Minibinder replacements against LptA

The binder covers a surface made largely of β-strands and adjoining loops on LptA, a lipopolysaccharide export protein from Oceanospirillales. All structures and outcomes here are model predictions, and none has been checked by experiment.

Target sequence: MKFNSSLLLTLATSVLFSASAWALPEDRGQPIRIKADSADINEGMGRAVYSGNVTMDQGSIHISGDKITVFTTDGTVTRMVAEGSPAHYREKPAADKEIIKAYGHTIDYAIAREQVTLQHNAQLLQEGNSFSGDTIHYNTVTQTVSAQSSDRADTGGRVEMIIQPKSKQ

Starting binder, 79 residues: MKRILIVFLPKKGKSSEEFKEKVLEKIEEAFKGQDVLIVEHPDGSIEMFLNSEEQAETLKKILDEYDVEYEEEEVEEEQ

This is the structural model for those sequences.
């Protein structure tokens, strides 16, 4: 005796399994791995300073510099500030999107707010475009870029954007 | 919120670098999608910050499987 209702229940279970595949952890919810030459930990203040060839990896996000300061609140890492000459930021925002690369003397990654701030000689490369200025704000979810110049010129300091429609370089 | 610090040194004589990476790879797999902090020091020691007893027990089980000794301490941040 074949049991047709059992087969239908099996198909319904398969649909439920497919729906659970939507629970994708984002970069900010992944383990954070830090590698450094030295560490100064202020456990009671929710702050740690990592110095010397510092790297941080979280999912696709990679940050490097001479120093990374890590801030925690209620046991959660909430912010990282990388410093270098320059510090580097990299991520892959989606499988079908190009790697985003960014540079600045200071990179402030506000993890819970999904915001990266690049300060001093900031540059960001996105989908073949280049943005530069004194300060660049980048939202890792919306992938929106906002750049500001220094107070160097009456144009509010120049922001440069270089569009590269197709490059074989 | 309670924070737990576990400090361990995944070292086995001849192949310490390979052993460390194997242990770390298992840890990263086990904690995928969880907000944990893993700090690797130049002497090969690892500090791992955990946010729950369940996370700490998961790590200790992995370390026991690899015969890695560890020290555990509770860290209170803003009571």
């Amino acid at each position: 005796m074949k049991f047709n209702s059992s087969l239908l229940l099996t198909l319904a279970t398969s649909v439920l399994f497919s729906a659970s595949a939507w629970a994708l952890p984002e970069d900010r919810g992944q383990p954070i791995r830090i590698k450094a030459d030295s560490a100064d930990i202020n456990e009671g203040m929710g702050r740690a300073v990592y110095s010397g060839n510092v790297t941080m990896d979280q999912g696709s996000i990679h940050i490097s510099g001479d120093k990374i300061t890590v801030f925690t609140t209620d046991g959660t890492v909430t912010r990282m500030v990388a410093e270098g000459s320059p510090a580097h930021y990299r991520e892959k925002p989606a499988a079908d999107k190009e790697i985003i690369k960014a540079y600045g003397h200071t990179i402030d990654y506000a993890i819970a707010r999904e915001q990266v701030t690049l300060q001093h000689n900031a540059q960001l490369l996105q989908e073949g475009n280049s943005f530069s200025g004194d300060t660049i704000h980048y939202n890792t979810v919306t992938q929106t870029v906002s750049a500001q110049s220094s107070d160097r010129a009456d144009t509010g300091g120049r922001v440069e954007m270089i569009i590269q429609p197709k490059s074989k370089q | 919120m309670k924070r737990i610090l576990i400090v361990f040194l995944p070292k086995k004589g001849k192949s310490s670098e390979e052993f460390k990476e194997k242990v770390l790879e298992k840890i990263e797999e086990a904690f995928k999608g969880q907000d944990v902090l893993i700090v690797e020091h130049p002497d090969g020691s690892i500090e791992m910050f955990l946010n729950s007893e369940e996370q700490a027990e998961t790590l200790k089980k992995i370390l026991d499987e690899y015969d890695v000794e560890y020290e555990e301490e509770e860290v209170e941040e803003e009571q």

The binder's second strand pairs with the target's backbone at I32 and I34. Binder L37 rests on target I32, I34 and V77, while binder E21, E28 and E40 form salt bridges with target R33. The binder's terminal strands reach target E43 and the stretch from T72 to G75. Each mutant is made from the incumbent, the best design so far, and compared with it. Replacements are always in the binder.

1. Q34->E + E40->Q. In a phrase, the prediction is much worse. In the incumbent, Q34 makes a backbone hydrogen bond with target G29, and E40 bonds to the backbone of target I34, lies against K35 and forms a salt bridge with R33. The mutant has no reliable pose. Losing the charge opposite R33 is a plausible cause, though the new charge at 34 may contribute.

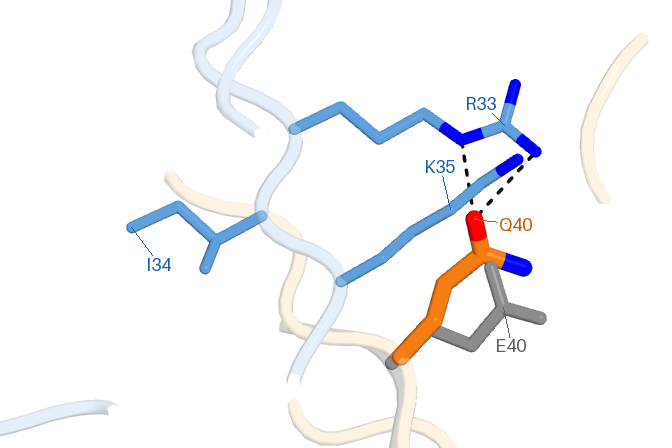
E40->Q beside target R33, I34 and K35, with the old side chain gray, the new one orange and target residues blue. In every panel, a dashed line is a polar contact in that particular model; the text counts only contacts that most of the models share.

2. G33->T + L37->F. With these in place, the target is predicted to be engaged far less well than by the incumbent. G33 hydrogen-bonds through its backbone to target Q30, and L37 sits on the hydrophobic patch. The model cannot place the mutant with confidence. Threonine may restrict the loop, or the rigid phenyl ring may fit the patch poorly.

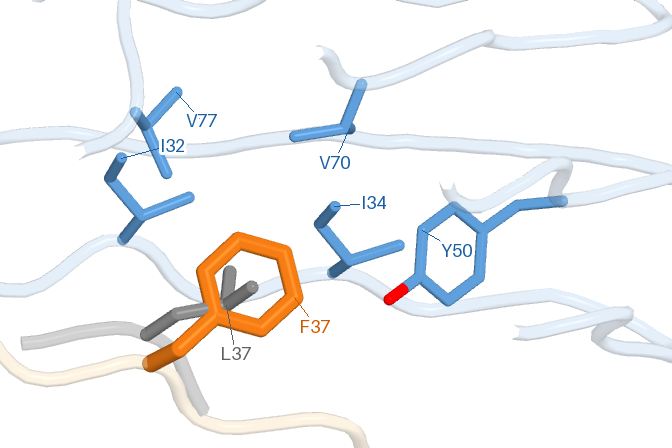
L37->F among target I32, I34, Y50, V70 and V77.

3. Consider E40->Y. Predicted affinity falls sharply relative to the incumbent. No dependable pose emerges, and this time a single replacement is responsible. Tyrosine keeps the backbone groups needed for strand pairing, so the likely trouble is a bulky, neutral ring where a carboxylate meets target R33.

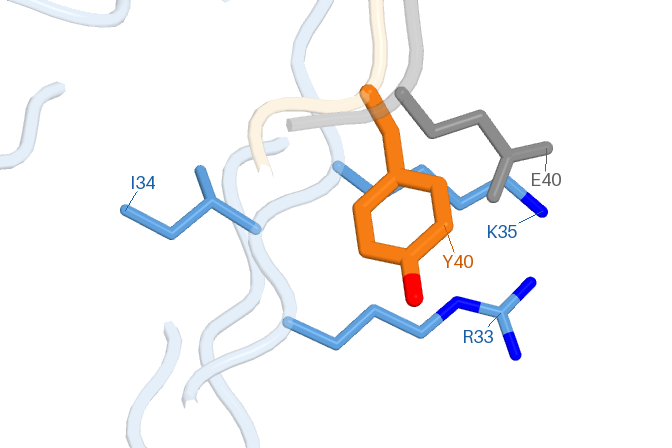
E40->Y, overlaid on the earlier design's pose, with target R33, I34 and K35.

4. F31->G + L37->W. The short verdict from the model is much worse. F31, in the first helix, only grazes target P31, while L37 is well seated, and the mutant's placement is uncertain. Tryptophan may suit the patch poorly, but glycine can also destabilize a helix, so the fault could lie in the binder's own fold.

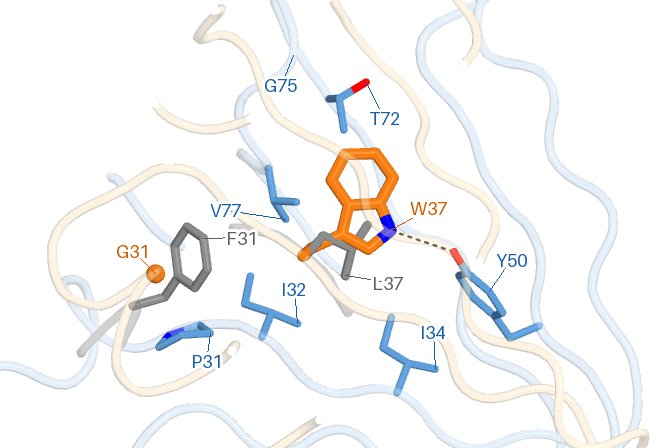
L37->W + F31->G, with target residues including P31, I32, I34 and V77.

5. L37->M + N51->L. This mutant is expected to engage the target less well than the incumbent does. N51 touches target G75 and hydrogen-bonds to its backbone, a bond that a leucine side chain cannot make. Methionine keeps position 37 hydrophobic but gives up leucine's branched shape. With no trustworthy pose, either could explain the loss.

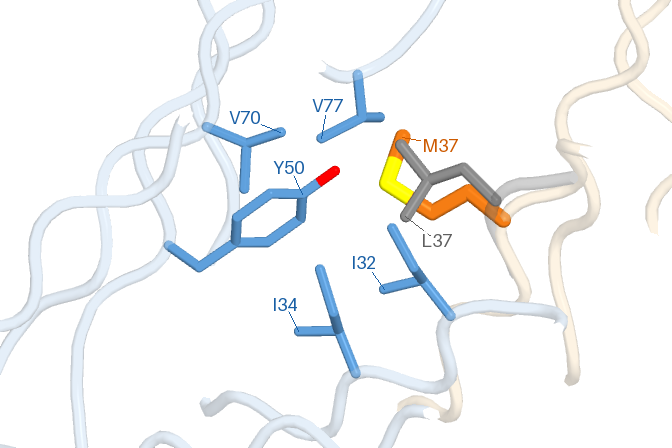
L37->M among target I32, I34, Y50, V70 and V77.

6. Take E40->Q + E78->K. Computed affinity drops far below the incumbent's. E78 barely reaches target D74, and the mutant has no well-defined pose. The replacement shared with mutant 1 points toward the lost salt bridge to target R33, although E40->Q again has a companion.

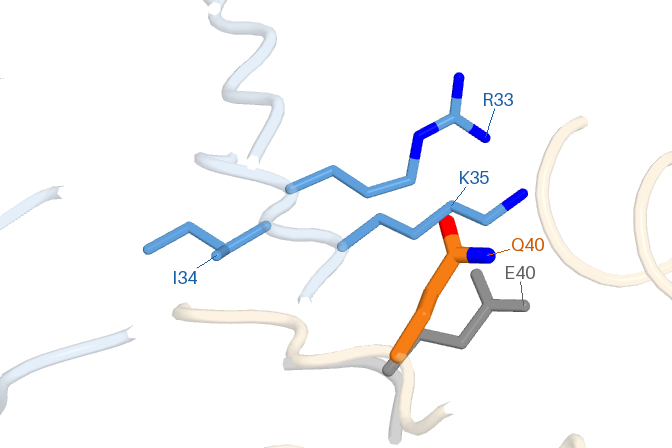
E40->Q next to target R33, I34 and K35.

7. D35->V + E77->Q. In a word, the prediction is better. D35 only skims the target, whereas V35 packs against target G29 and I32. E77 hydrogen-bonds to target T72 and the backbone of G75, while Q77 in this model just brushes D74. Swapping a charge for a nonpolar group beside I32 is a reasonable explanation, but neither replacement is isolated. Both are carried forward in the new incumbent.

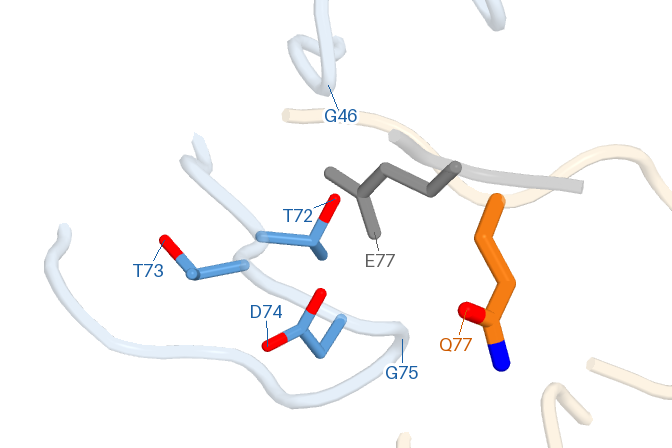
E77->Q near target G46, T72, T73, D74 and G75.

8. With M1->I + I38->V in place, modelled engagement of the target is far poorer than the incumbent's. M1 has no consistent contact at this stage. I38 pairs with the backbone of target I32 and I34 and leans on R33. No credible pose is found for the mutant. Valine can still pair as a strand, so lost side-chain packing is a possible cause, though M1->I cannot be excluded.

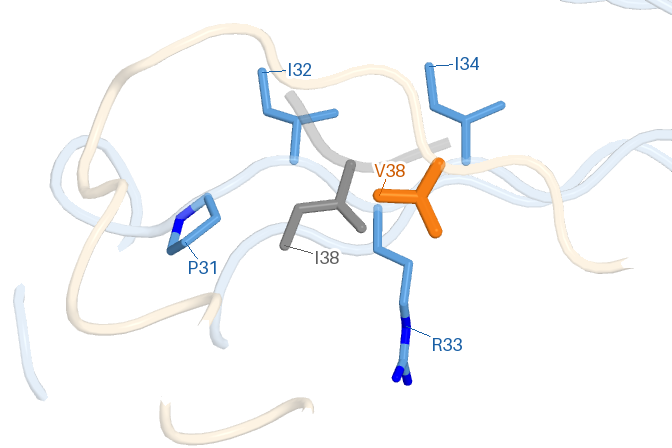
I38->V alongside target P31, I32, R33 and I34.

9. Consider H41->F. Predicted affinity rises above the incumbent's. H41 makes no lasting contact, but F41 packs on target S38 and A39. Binder V39 also gains contact with target I34, and E40 adds a backbone hydrogen bond with target A36. The nonpolar ring appears to settle the end of the strand and extend the pairing. This mutant becomes the incumbent.

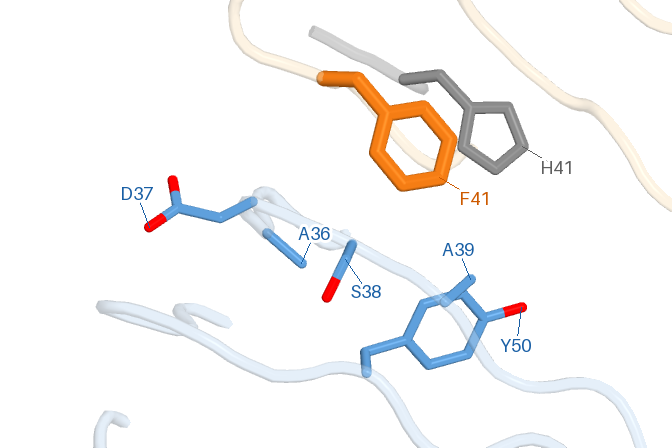
H41->F with target A36, D37, S38, A39 and Y50.

10. V7->H + E47->Y. Summed up, the modelled result is better. Position 7 has no stable target contact before or after, and Y47 gives up the faint touch of E47 on target I41. Binder M1 also loses contact with target G75, and V39 with target I34. The contacts do not explain the gain. Both replacements join the incumbent.

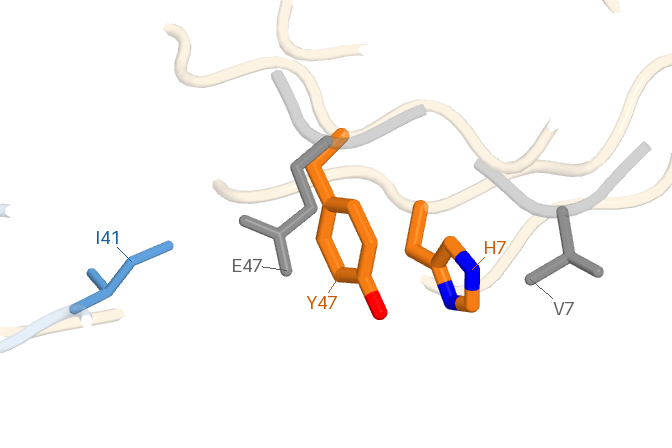
E47->Y + V7->H, with target I41.

11. With E40->Q + P42->M in place, the target is predicted to be held less well than by the incumbent. Q40 retains the backbone bonds to target I34 and A36 and the contact with K35, but the salt bridge to R33 becomes an ordinary hydrogen bond. M42 rests on target D37 as P42 does. The weaker attraction to R33 fits every earlier mutant at 40, although losing proline's rigidity may also matter.

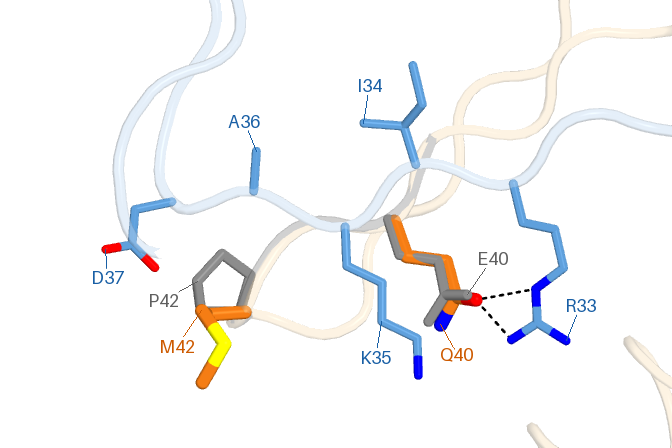
E40->Q + P42->M along target R33, I34, K35, A36 and D37.

12. Take L5->F + T58->I. Affinity is predicted to be lower than the incumbent's. Neither position touches the target consistently in either design, yet binder R3 loses its packing on target G75. The larger side chains may shift the binder's fold, but the contacts offer no direct explanation.

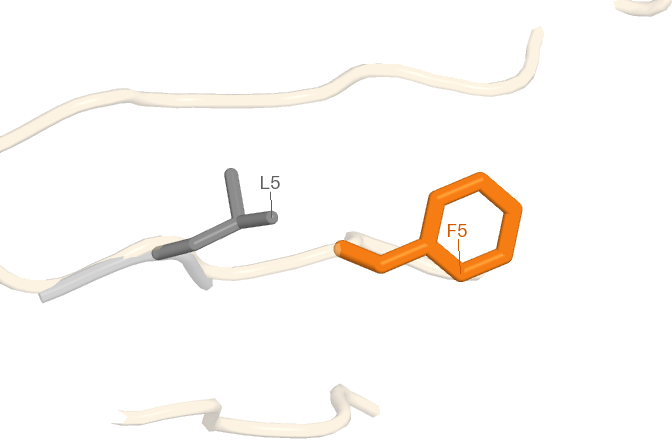
L5->F, with the old binder overlaid on the new pose and no target residue near enough to draw.

13. R3->Q + E78->F. The one-word prediction is neutral. R3 forms a salt bridge with target E43, while Q3 instead hydrogen-bonds to the backbone of target G75, and both pack on that glycine. E78 scarcely meets target G44, whereas F78 lies against target I41 and E43. The new contacts may offset the lost charge pair. The incumbent stays.

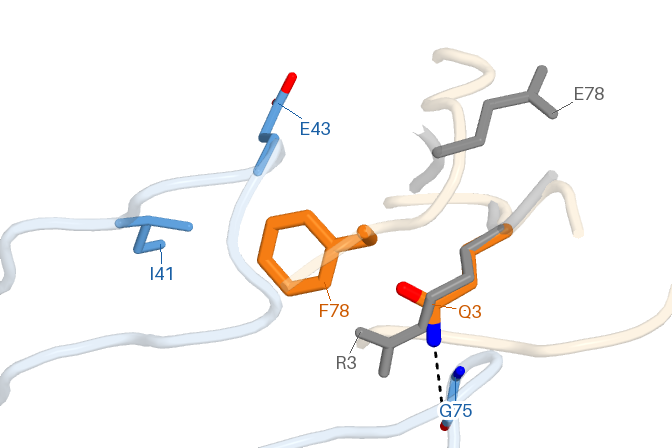
E78->F + R3->Q with target I41, E43 and G75, the old binder overlaid on the new pose.

14. With E28->L + V35->G in place, modelled engagement is about as good as the incumbent's. L28 trades the salt bridge to target R33 for packing on target P31. G35 loses the valine's packing on target G29 and I32 but makes a backbone hydrogen bond with G29, and binder E40 gains packing on R33. Valine at 35 thus seems dispensable in this combination. Neither replacement is kept.

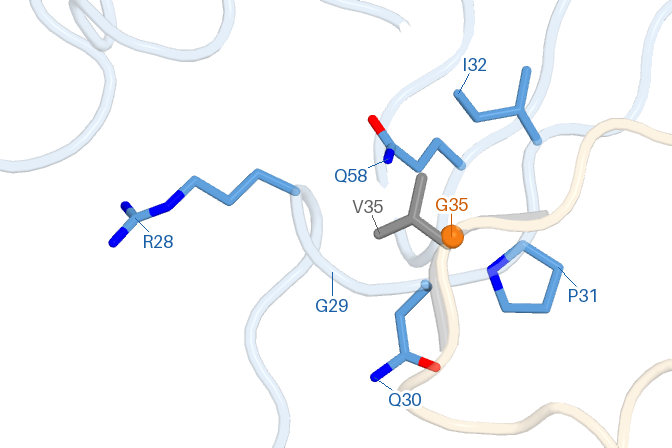
V35->G near target R28, G29, Q30, P31, I32 and Q58.

15. Consider E73->K. Predicted affinity is neither appreciably raised nor lowered. Neither side chain makes a persistent target contact, which probably explains why the charge can be reversed. The incumbent is unchanged.

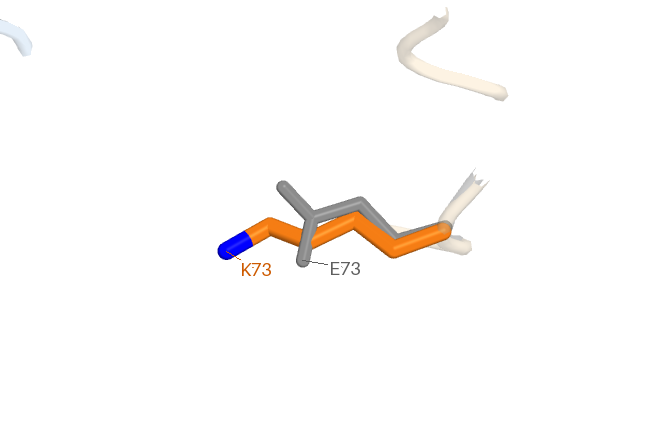
E73->K, with no target residue close enough to show.

16. E28->L + Q77->E. In brief, the computed outcome is about even. L28 again exchanges target R33 for P31. In the current incumbent, Q77 packs on target G46 and T72 and hydrogen-bonds to the backbone of T72 and G75. E77 keeps that packing and the G75 bond, adds contact with target T73 and loses the T72 bond. Either side chain seems acceptable here, and the incumbent stands.

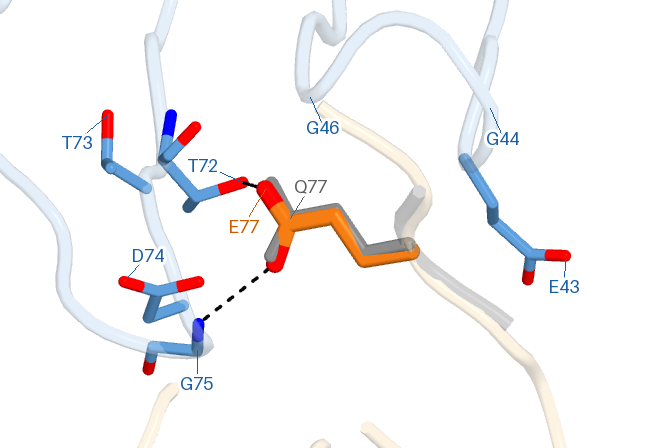
Q77->E among target residues including G46, T72, T73 and G75.

The best design overall is mutant 10, carrying V7->H + D35->V + H41->F + E47->Y + E77->Q. It is predicted to bind far better than the starting design, with a confidently modelled interface.

Final binder: MKRILIHFLPKKGKSSEEFKEKVLEKIEEAFKGQVVLIVEFPDGSIYMFLNSEEQAETLKKILDEYDVEYEEEEVEQEQ

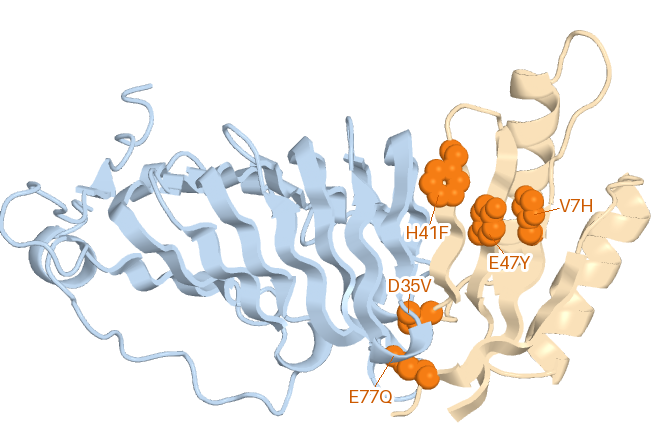
The final complex, with the target pale blue, the binder pale orange and side chains that differ from the start as orange spheres.

The predictions favor a binder whose residues 36 to 40 pair with the target's strand from I32 to A36. The clearest side-chain preferences come from single replacements: glutamate over tyrosine at 40, facing target R33, and phenylalanine over histidine at 41, over target S38 and A39. Every mutant that removes the charge at 40 fares worse, whereas the salt bridge from binder E28 to the same arginine appears expendable when leucine can reach target P31.

The models also favor keeping binder L37 on target I32 and I34, I38 against target R33, and the hydrogen bond from N51 to target G75, though these positions are tested only in pairs. Aromatic rings or methionine at 37, valine at 38 and the losing replacements at 5, 31, 33 and 58 are best avoided on the same limited evidence. There is more predicted latitude at the edges, with valine or glycine at 35, glutamine or glutamate at 77, and either charge at 73.